A two-helix minibinder covers a largely helical surface of its target, an HTH marR-type domain-containing protein. The surface mixes leucines, alanines and tyrosines with charged side chains and a short loop. Structures and outcomes alike are computed: a prediction, not an experiment, settles each comparison.

Target sequence: MESRDDLLKLENQLCFALVTAARNVVSIYRPVLDPLGLTHPQYLVMLALWEQSPRSLGELADELAMEPATLSPLVKRLEAQGRVSRTRRADDERVLDIALTADGMSLRARALEVPGQIMARVGMDAAQLAALRDGLAPFAGRRPD

Starting binder: SAEESLKEALRWLREMLRFLKEQLRKSSDPEERRAIRRMIRMTQEFIQVVLMFLYQFFGTASH

Folding the sequences together gives this model.
């Protein structure tokens, strides 16, 4: 009994389970990120900028799979906290460049402890997480059509 | 390796996101559009968690 509707329904159930697990992981981040003054989306923005700064708002939106309307207020709050600066590009004012400030760069050192604190709260070591990820690998290689 | 598997999942999720956005652009049925938008949001949330792991544990940005 392999109707197209049955397969789509199963795929939606698996996606829902994965998203629910992802949301549970995000909730574990909250007490760890609060002392840094960051929400989890703000932390993700900082992670991207610590990899490469400056970056345009459009580049960040694409990389992080965030709508620009969602990302813009997050960046504005990070700027208000002194962590990033926003500047219009001189030769194209449609482009908004986001750069780390000195305070934003220095925050990285405190954030280095985040991965260990998350692992302690989850109760899984790196091998257990790798095993969970490997169990999901068949879905990771699947193309949409 | 764990890093390679996460990068592969990220590529698949980005392709799925592109596909869903195309389906949304083609759809005119309000109920179908709502379902597609839900799947887009779920896909985006999963991408964001995968990226957090990649950045934190492997120090690499995905492409």
């Amino acid at each position: 009994m392999e109707s197209r509707d049955d397969l789509l329904k199963l795929e939606n159930q698996l996606c829902f389970a994965l998203v629910t697990a992802a949301r549970n992981v995000v909730s574990i981040y909250r007490p760890v990120l609060d002392p840094l003054g960051l929400t989890h989306p703000q932390y993700l923005v900082m992670l991207a900028l610590w990899e490469q700064s400056p970056r345009s708002l459009g580049e960040l939106a694409d990389e992080l799979a965030m709508e620009p309307a969602t990302l813009s207020p997050l960046v504005k709050r990070l700027e208000a906290q002194g962590r990033v600066s926003r500047t219009r590009r001189a030769d194209d004012e449609r482009v908004l460049d986001i750069a780390l400030t000195a305070d934003g760069m220095s925050l990285r050192a405190r954030a280095l402890e985040v991965p260990g604190q998350i692992m302690a709260r989850v109760g899984m070591d790196a091998a257990q997480l790798a095993a969970l990820r490997d169990g999901l690998a068949p879905f990771a290689g699947r193309r949409p059509d | 390796s764990a890093e390679e598997s996460l990068k592969e999942a990220l590529r698949w999720l980005r392709e799925m996101l592109r596909f869903l956005k195309e389906q949304l652009r083609k759809s005119s049925d309000p109920e179908e559009r709502r379902a597609i938008r839900r799947m887009i949001r779920m896909t985006q949330e999963f991408i964001q968690v995968v990226l957090m792991f990649l950045y934190q544990f492997f120090g690499t940005a995905s492409h």

The binder's second helix makes most of the initial contacts. Each mutant is built on the best design so far, called the parent, and compared with it.

What do E8K and F19M, both in the binder's first helix, do?

Result: The mutant ranks level with the parent, which is kept. Position 8 only grazes target Ala140 with either charge, and neither Phe19 nor Met19 has a steady partner on the target.

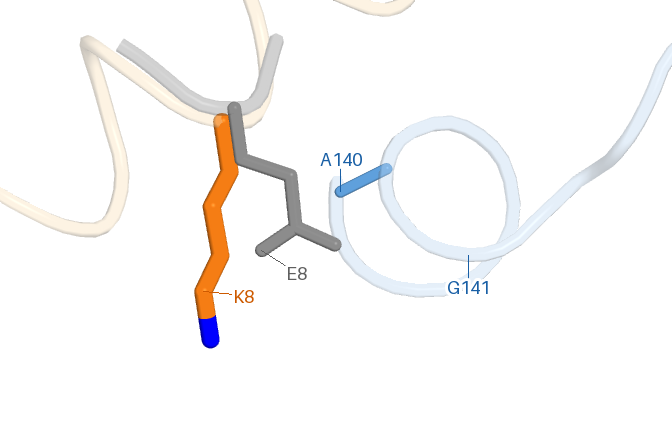
E8K beside target Ala140 and Gly141, with the old side chain gray, the new one orange and target residues blue. Only one of the repeated predictions is pictured each time, with dashes for its possible hydrogen bonds; the discussion ignores those that don't recur across predictions.

How do the first-helix substitutions W12E and Q23K fare?

Result: The pair outperforms the parent in silico and is carried forward. Trp12 rests against target Ala140, whereas Glu12 makes no lasting contact, and position 23 makes none before or after. The contacts do not explain the gain.

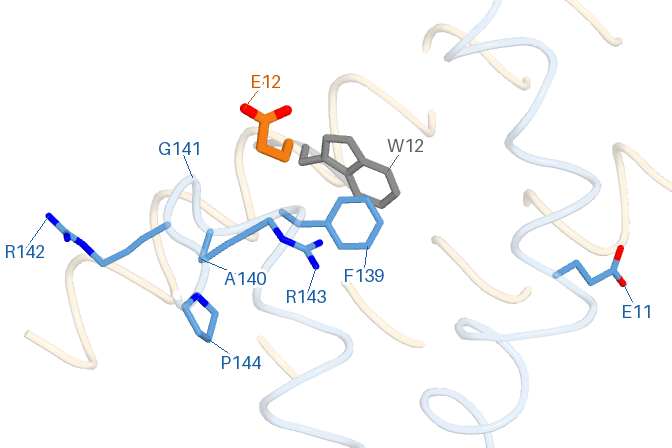
W12E with target Glu11 and the stretch from Phe139 to Pro144.

What happens with F19I in the first helix and M39I in the second?

Result: The ranking hardly moves, and the parent stays. Met39 lies against target Glu11, while the shorter, branched Ile39 just brushes target Cys15. Position 19 again has no steady contact.

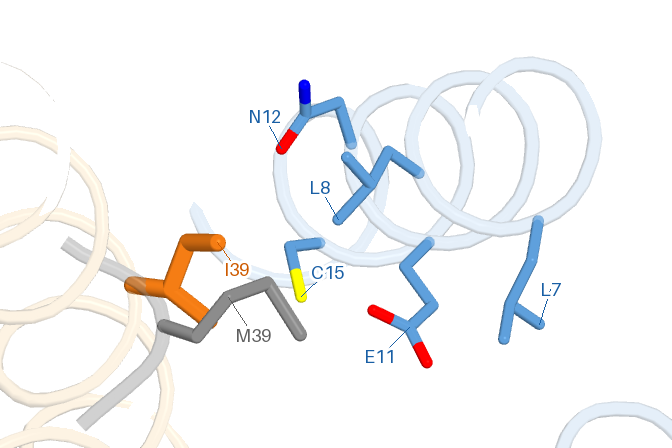
M39I near target Leu7, Leu8, Glu11, Asn12 and Cys15.

What if F19Q accompanies Y55T in the second helix?

Result: This mutant ranks far worse and is dropped. The parent's Tyr55 sits against target Leu44, Leu47, Ala48 and Glu51 and hydrogen-bonds to Glu63. The mutant cannot be placed reliably, so its contacts are unknown. Threonine's shorter reach is the likelier cause, since position 19 has tolerated other changes, but the substitutions are not separated.

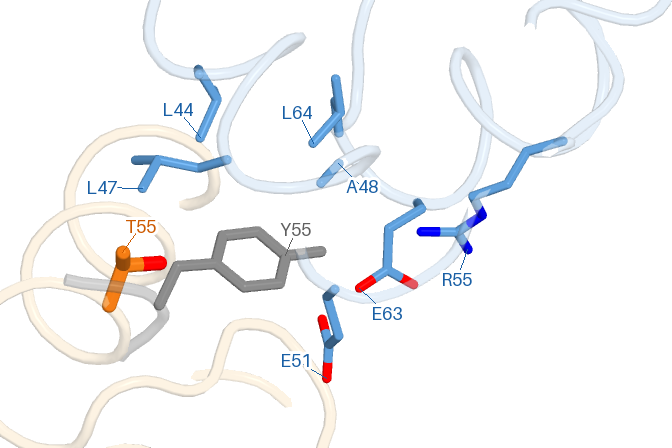
Y55T laid onto the parent's pose, with target Leu44, Leu47, Ala48, Glu51 and Glu63.

How does the binder respond to L13Q and I36K, one in each helix?

Result: It ranks about the same, so the parent is retained. Two hydrophobic side chains become polar and the pose shifts, but neither position steadily touches the target in either design.

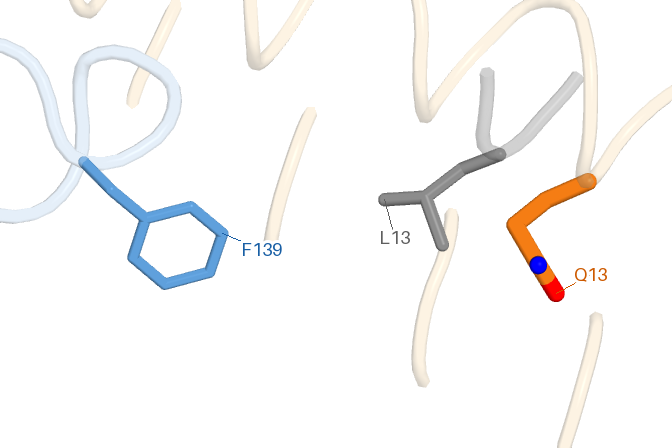
L13Q with target Phe139.

What follows from E8G in the first helix and Q56A in the second?

Result: The mutant underperforms in silico and is set aside. Gln56 hydrogen-bonds to target Tyr29 and Tyr43 and leans on Tyr29 and Pro115; Ala56 only skims all three. Binder Tyr55 also gains a hydrogen bond to target Glu51 and leaves Leu44. Losing the glutamine's polar tip plausibly matters, though Gly8, with no steady target contact, could also loosen its helix.

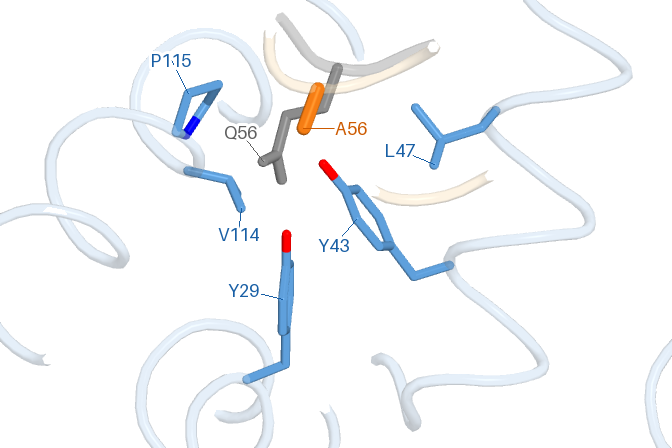
Q56A with target Tyr29, Tyr43 and Pro115.

Where does M16R in the first helix, with A61L in the binder's tail loop, leave the design?

Result: It ranks better and becomes the parent. Ala61 offers only a backbone hydrogen bond to target Glu51. Leu61 keeps that bond and settles against target Leu47, Ala48 and Glu51, while Arg16 gives up Met16's contact with target Phe139. In the shifted pose, binder Gln56 reaches target Ile118 and the Pro115 backbone, and binder Tyr55 leaves target Leu44, Ala48 and Glu51. Leucine's larger nonpolar surface may account for the gain, but it is not tested alone.

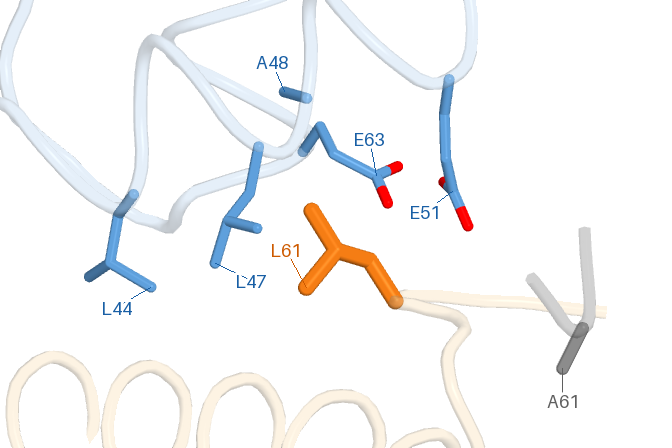
A61L, the old binder laid onto the new pose, with target Leu47, Ala48 and Glu51.

What do two phenylalanines, A2F in the first helix and V49F in the second, change?

Result: The ranking is essentially unchanged, and neither is kept. Phe2 retains contact with target Arg133 and adds Ala137; Phe49 retains target Ala22 and adds Val25. Touching more of the target does not necessarily improve a design.

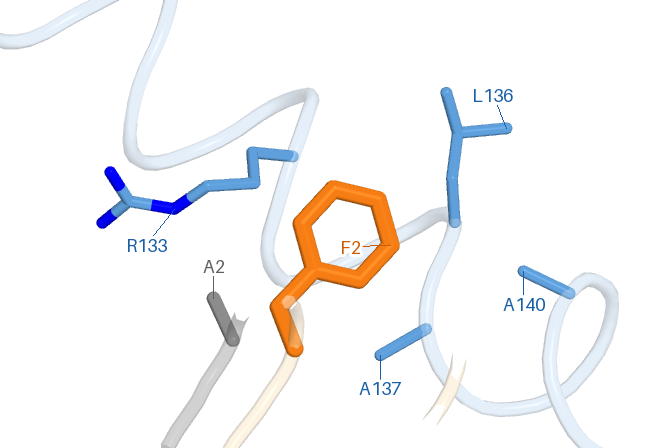
A2F with target Arg133, Leu136, Ala137 and Ala140.

How does A2L do alongside E45D in the second helix?

Result: The mutant roughly ties with the parent, which stays. Leu2 loses Ala2's contact with target Arg133. Glu45 forms a salt bridge with target Arg23, whereas Asp45, one carbon shorter, merely brushes target Val19. That bridge appears dispensable here.

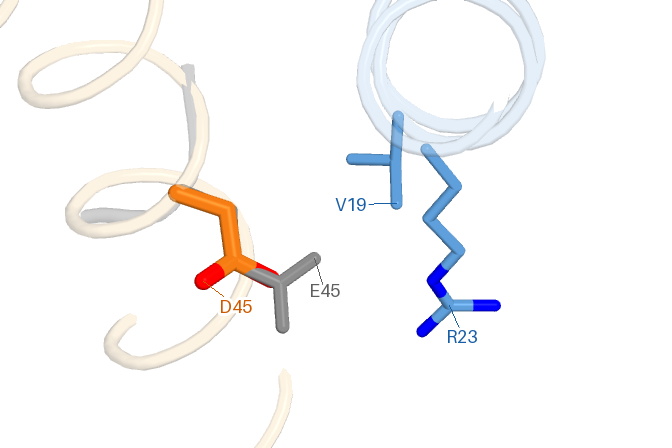
E45D with target Val19 and Arg23.

What is the effect of R16W together with L61A?

Result: The pair ranks worse and is discarded. Trp16, like Arg16, finds no steady partner. Ala61 loses leucine's packing against target Leu47, Ala48 and Glu51 and the backbone hydrogen bond, only grazing Glu51 and Glu63. As the pose shifts, binder Tyr55 regains its earlier packing and Gln56 loses its newer contacts. This fits a need for bulk at 61, although tryptophan may contribute.

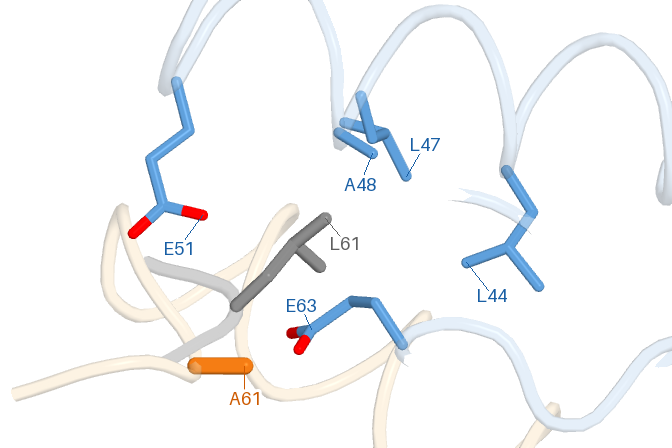
L61A with target Leu47, Ala48, Glu51 and Glu63.

What comes of the neighbouring first-helix substitutions E8Q and A9D?

Result: This mutant outperforms the parent in silico and replaces it. Ala9 touches target Phe139, whereas Asp9 forms a salt bridge with target Arg142; position 8 has no stable contact either way. The pose moves, returning binder Tyr55 to target Leu44, Ala48 and Glu51. Binder Gln56 lets go of target Ile118 and the Pro115 backbone, and binder Leu61 no longer rests on target Glu51. The new charge pair is a plausible cause, though its effect cannot be separated from Gln8 or the repositioning.

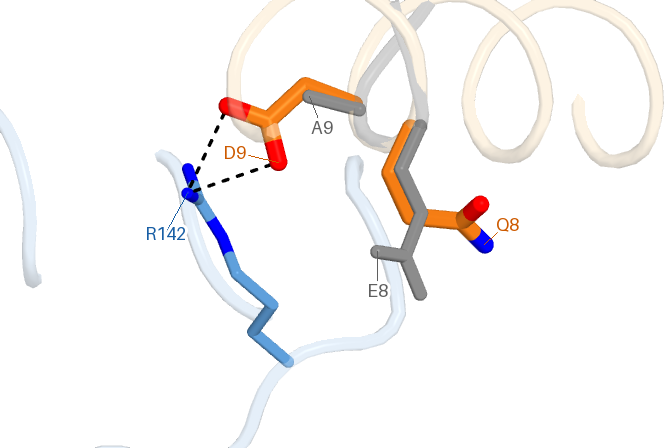
A9D and E8Q, the old binder laid onto the new pose, with target Arg142.

How do two tyrosines, R14Y in the first helix and T60Y in the tail, affect the design?

Result: It underperforms in silico by a wide margin, and the parent stands. Arg14 lies against target Glu63 and hydrogen-bonds to the backbone of Asp62 and Glu63; Tyr14 keeps only the bond to Glu63. Thr60 nestles against target Trp50 and Glu51 and hydrogen-bonds to Glu51 and Arg108, all of which Tyr60 loses. Binder Leu61 also leaves target Tyr43, Trp50 and Ala111. A large ring may not fit where threonine holds the tail, but either substitution could be costly.

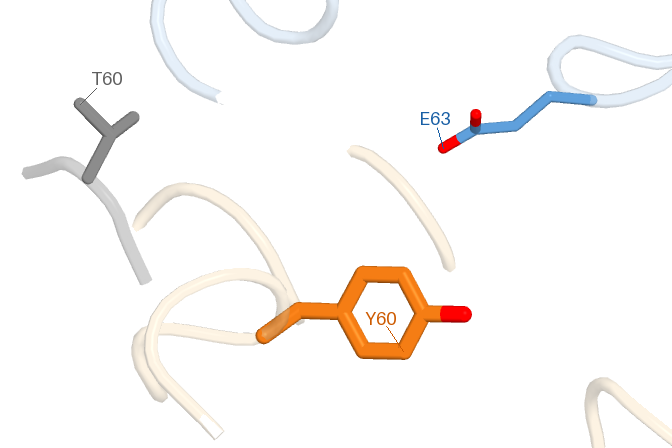
T60Y, the old binder laid onto the new pose, with target Glu63.

What about I47L and Y55Q, both in the second helix?

Result: They rank far worse and are not kept. Leu47 of the binder meets target Ala65 just as Ile47 does. Gln55 preserves the hydrogen bond to target Glu63 and the contact with target Leu47, but loses Leu44, Ala48 and Glu51. Binder Leu61 also slips off target Trp50. The hydrogen bond alone seems unable to replace tyrosine's broad ring.

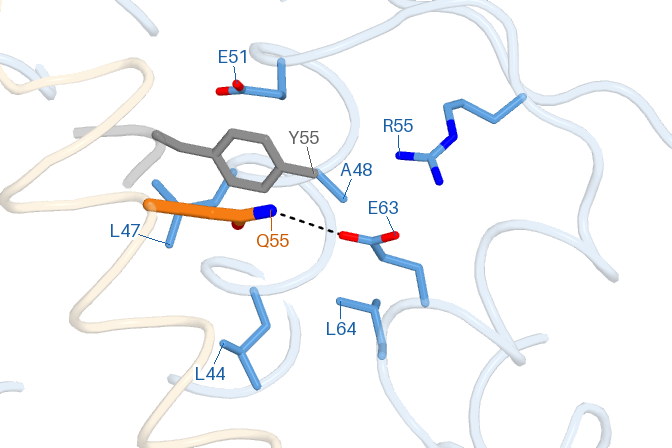
Y55Q with target Leu44, Leu47, Ala48, Glu51 and Glu63.

What happens when R16M and L61A restore two starting residues?

Result: The mutant ranks far worse, leaving the parent in place. Here Leu61 is surrounded by target Tyr43, Leu47, Trp50, Ala111, Leu112 and Pro115, and Ala61 holds none of them. The pose shifts, and binder Thr60 loses target Trp50 and its own backbone hydrogen bonds. Binder Met16 gains target Leu10 and Leu14, where Arg16 only skimmed Phe139, and binder Met39 gains contacts nearby. These apparently cannot make up for the loosened tail.

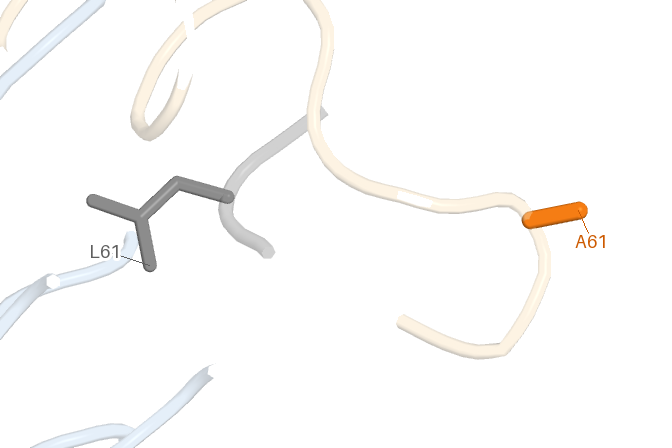
L61A, the old binder laid onto the new pose, with no target residue near enough to draw.

How do the smaller side chains of Q56S and L61V compare?

Result: The pair underperforms in silico and is dropped. Ser56 still hydrogen-bonds to target Tyr29 and Tyr43 but no longer presses against Tyr29. Of leucine's partners, Val61 retains only target Trp50, and binder Thr60 loses target Trp50 and a hydrogen bond to Arg108. Valine is probably too short to fill the site, though serine may share the cost.

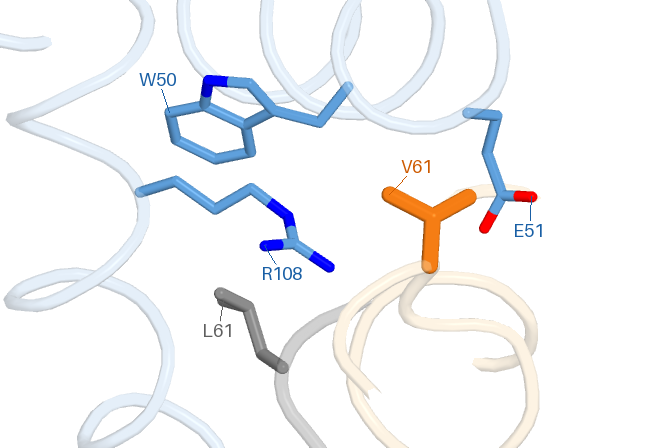
L61V, the old binder laid onto the new pose, with target Trp50, Glu51 and Arg108.

What does L13V in the first helix do in combination with Q56E?

Result: The two designs rank about equally, and the parent is kept. Val13 loses Leu13's contact with target Ala140. Glu56, similar in shape to glutamine, keeps the hydrogen bonds to target Tyr29 and Tyr43 and lies against both and Pro115. Reach and hydrogen bonding seem to matter more here than charge.

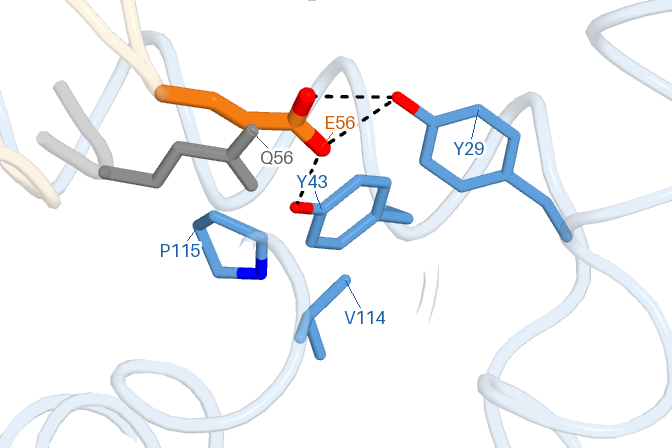
Q56E with target Tyr29, Tyr43, Val114 and Pro115.

The best design overall carries E8Q, A9D, W12E, M16R, Q23K and A61L. It ranks far better than the start, and its interface is predicted with confidence.

Final binder: SAEESLKQDLRELRERLRFLKEKLRKSSDPEERRAIRRMIRMTQEFIQVVLMFLYQFFGTLSH

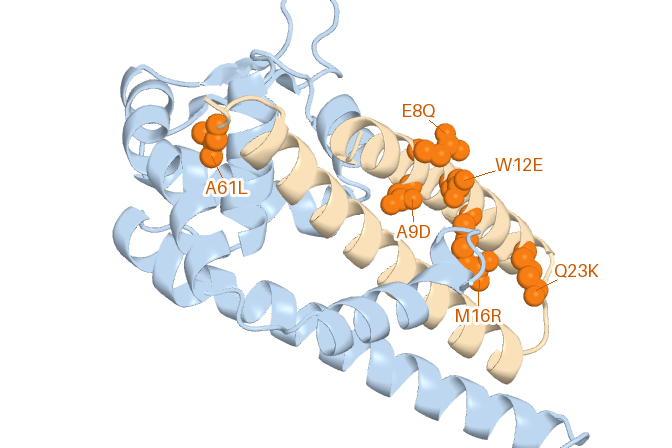
The whole final complex, with the target pale blue, the binder pale orange and side chains that differ from the start as orange spheres.

The predictions favor a binder anchored by the end of its second helix and the tail beyond it, although paired substitutions make each preference an inference. Binder position 55 suits tyrosine, whose ring covers target Leu44, Leu47 and Ala48 while it hydrogen-bonds to Glu63. Position 56 suits glutamine or glutamate, long polar side chains that meet target Tyr29 and Tyr43. In the tail, a small polar Thr60 engages target Glu51 and Arg108, and a leucine-sized hydrophobe at 61 fills the site around target Tyr43, Leu47 and Trp50. On the first helix, the predictions favor Arg14 facing the backbone of target Asp62 and Glu63, and Asp9 facing target Arg142.

They disfavor smaller side chains at 55, 56 and 61, and tyrosines placed together at 14 and 60. Extra bulk at 2 and 49 brings no predicted benefit, and new contacts elsewhere appear to be a poor trade for those of the tail.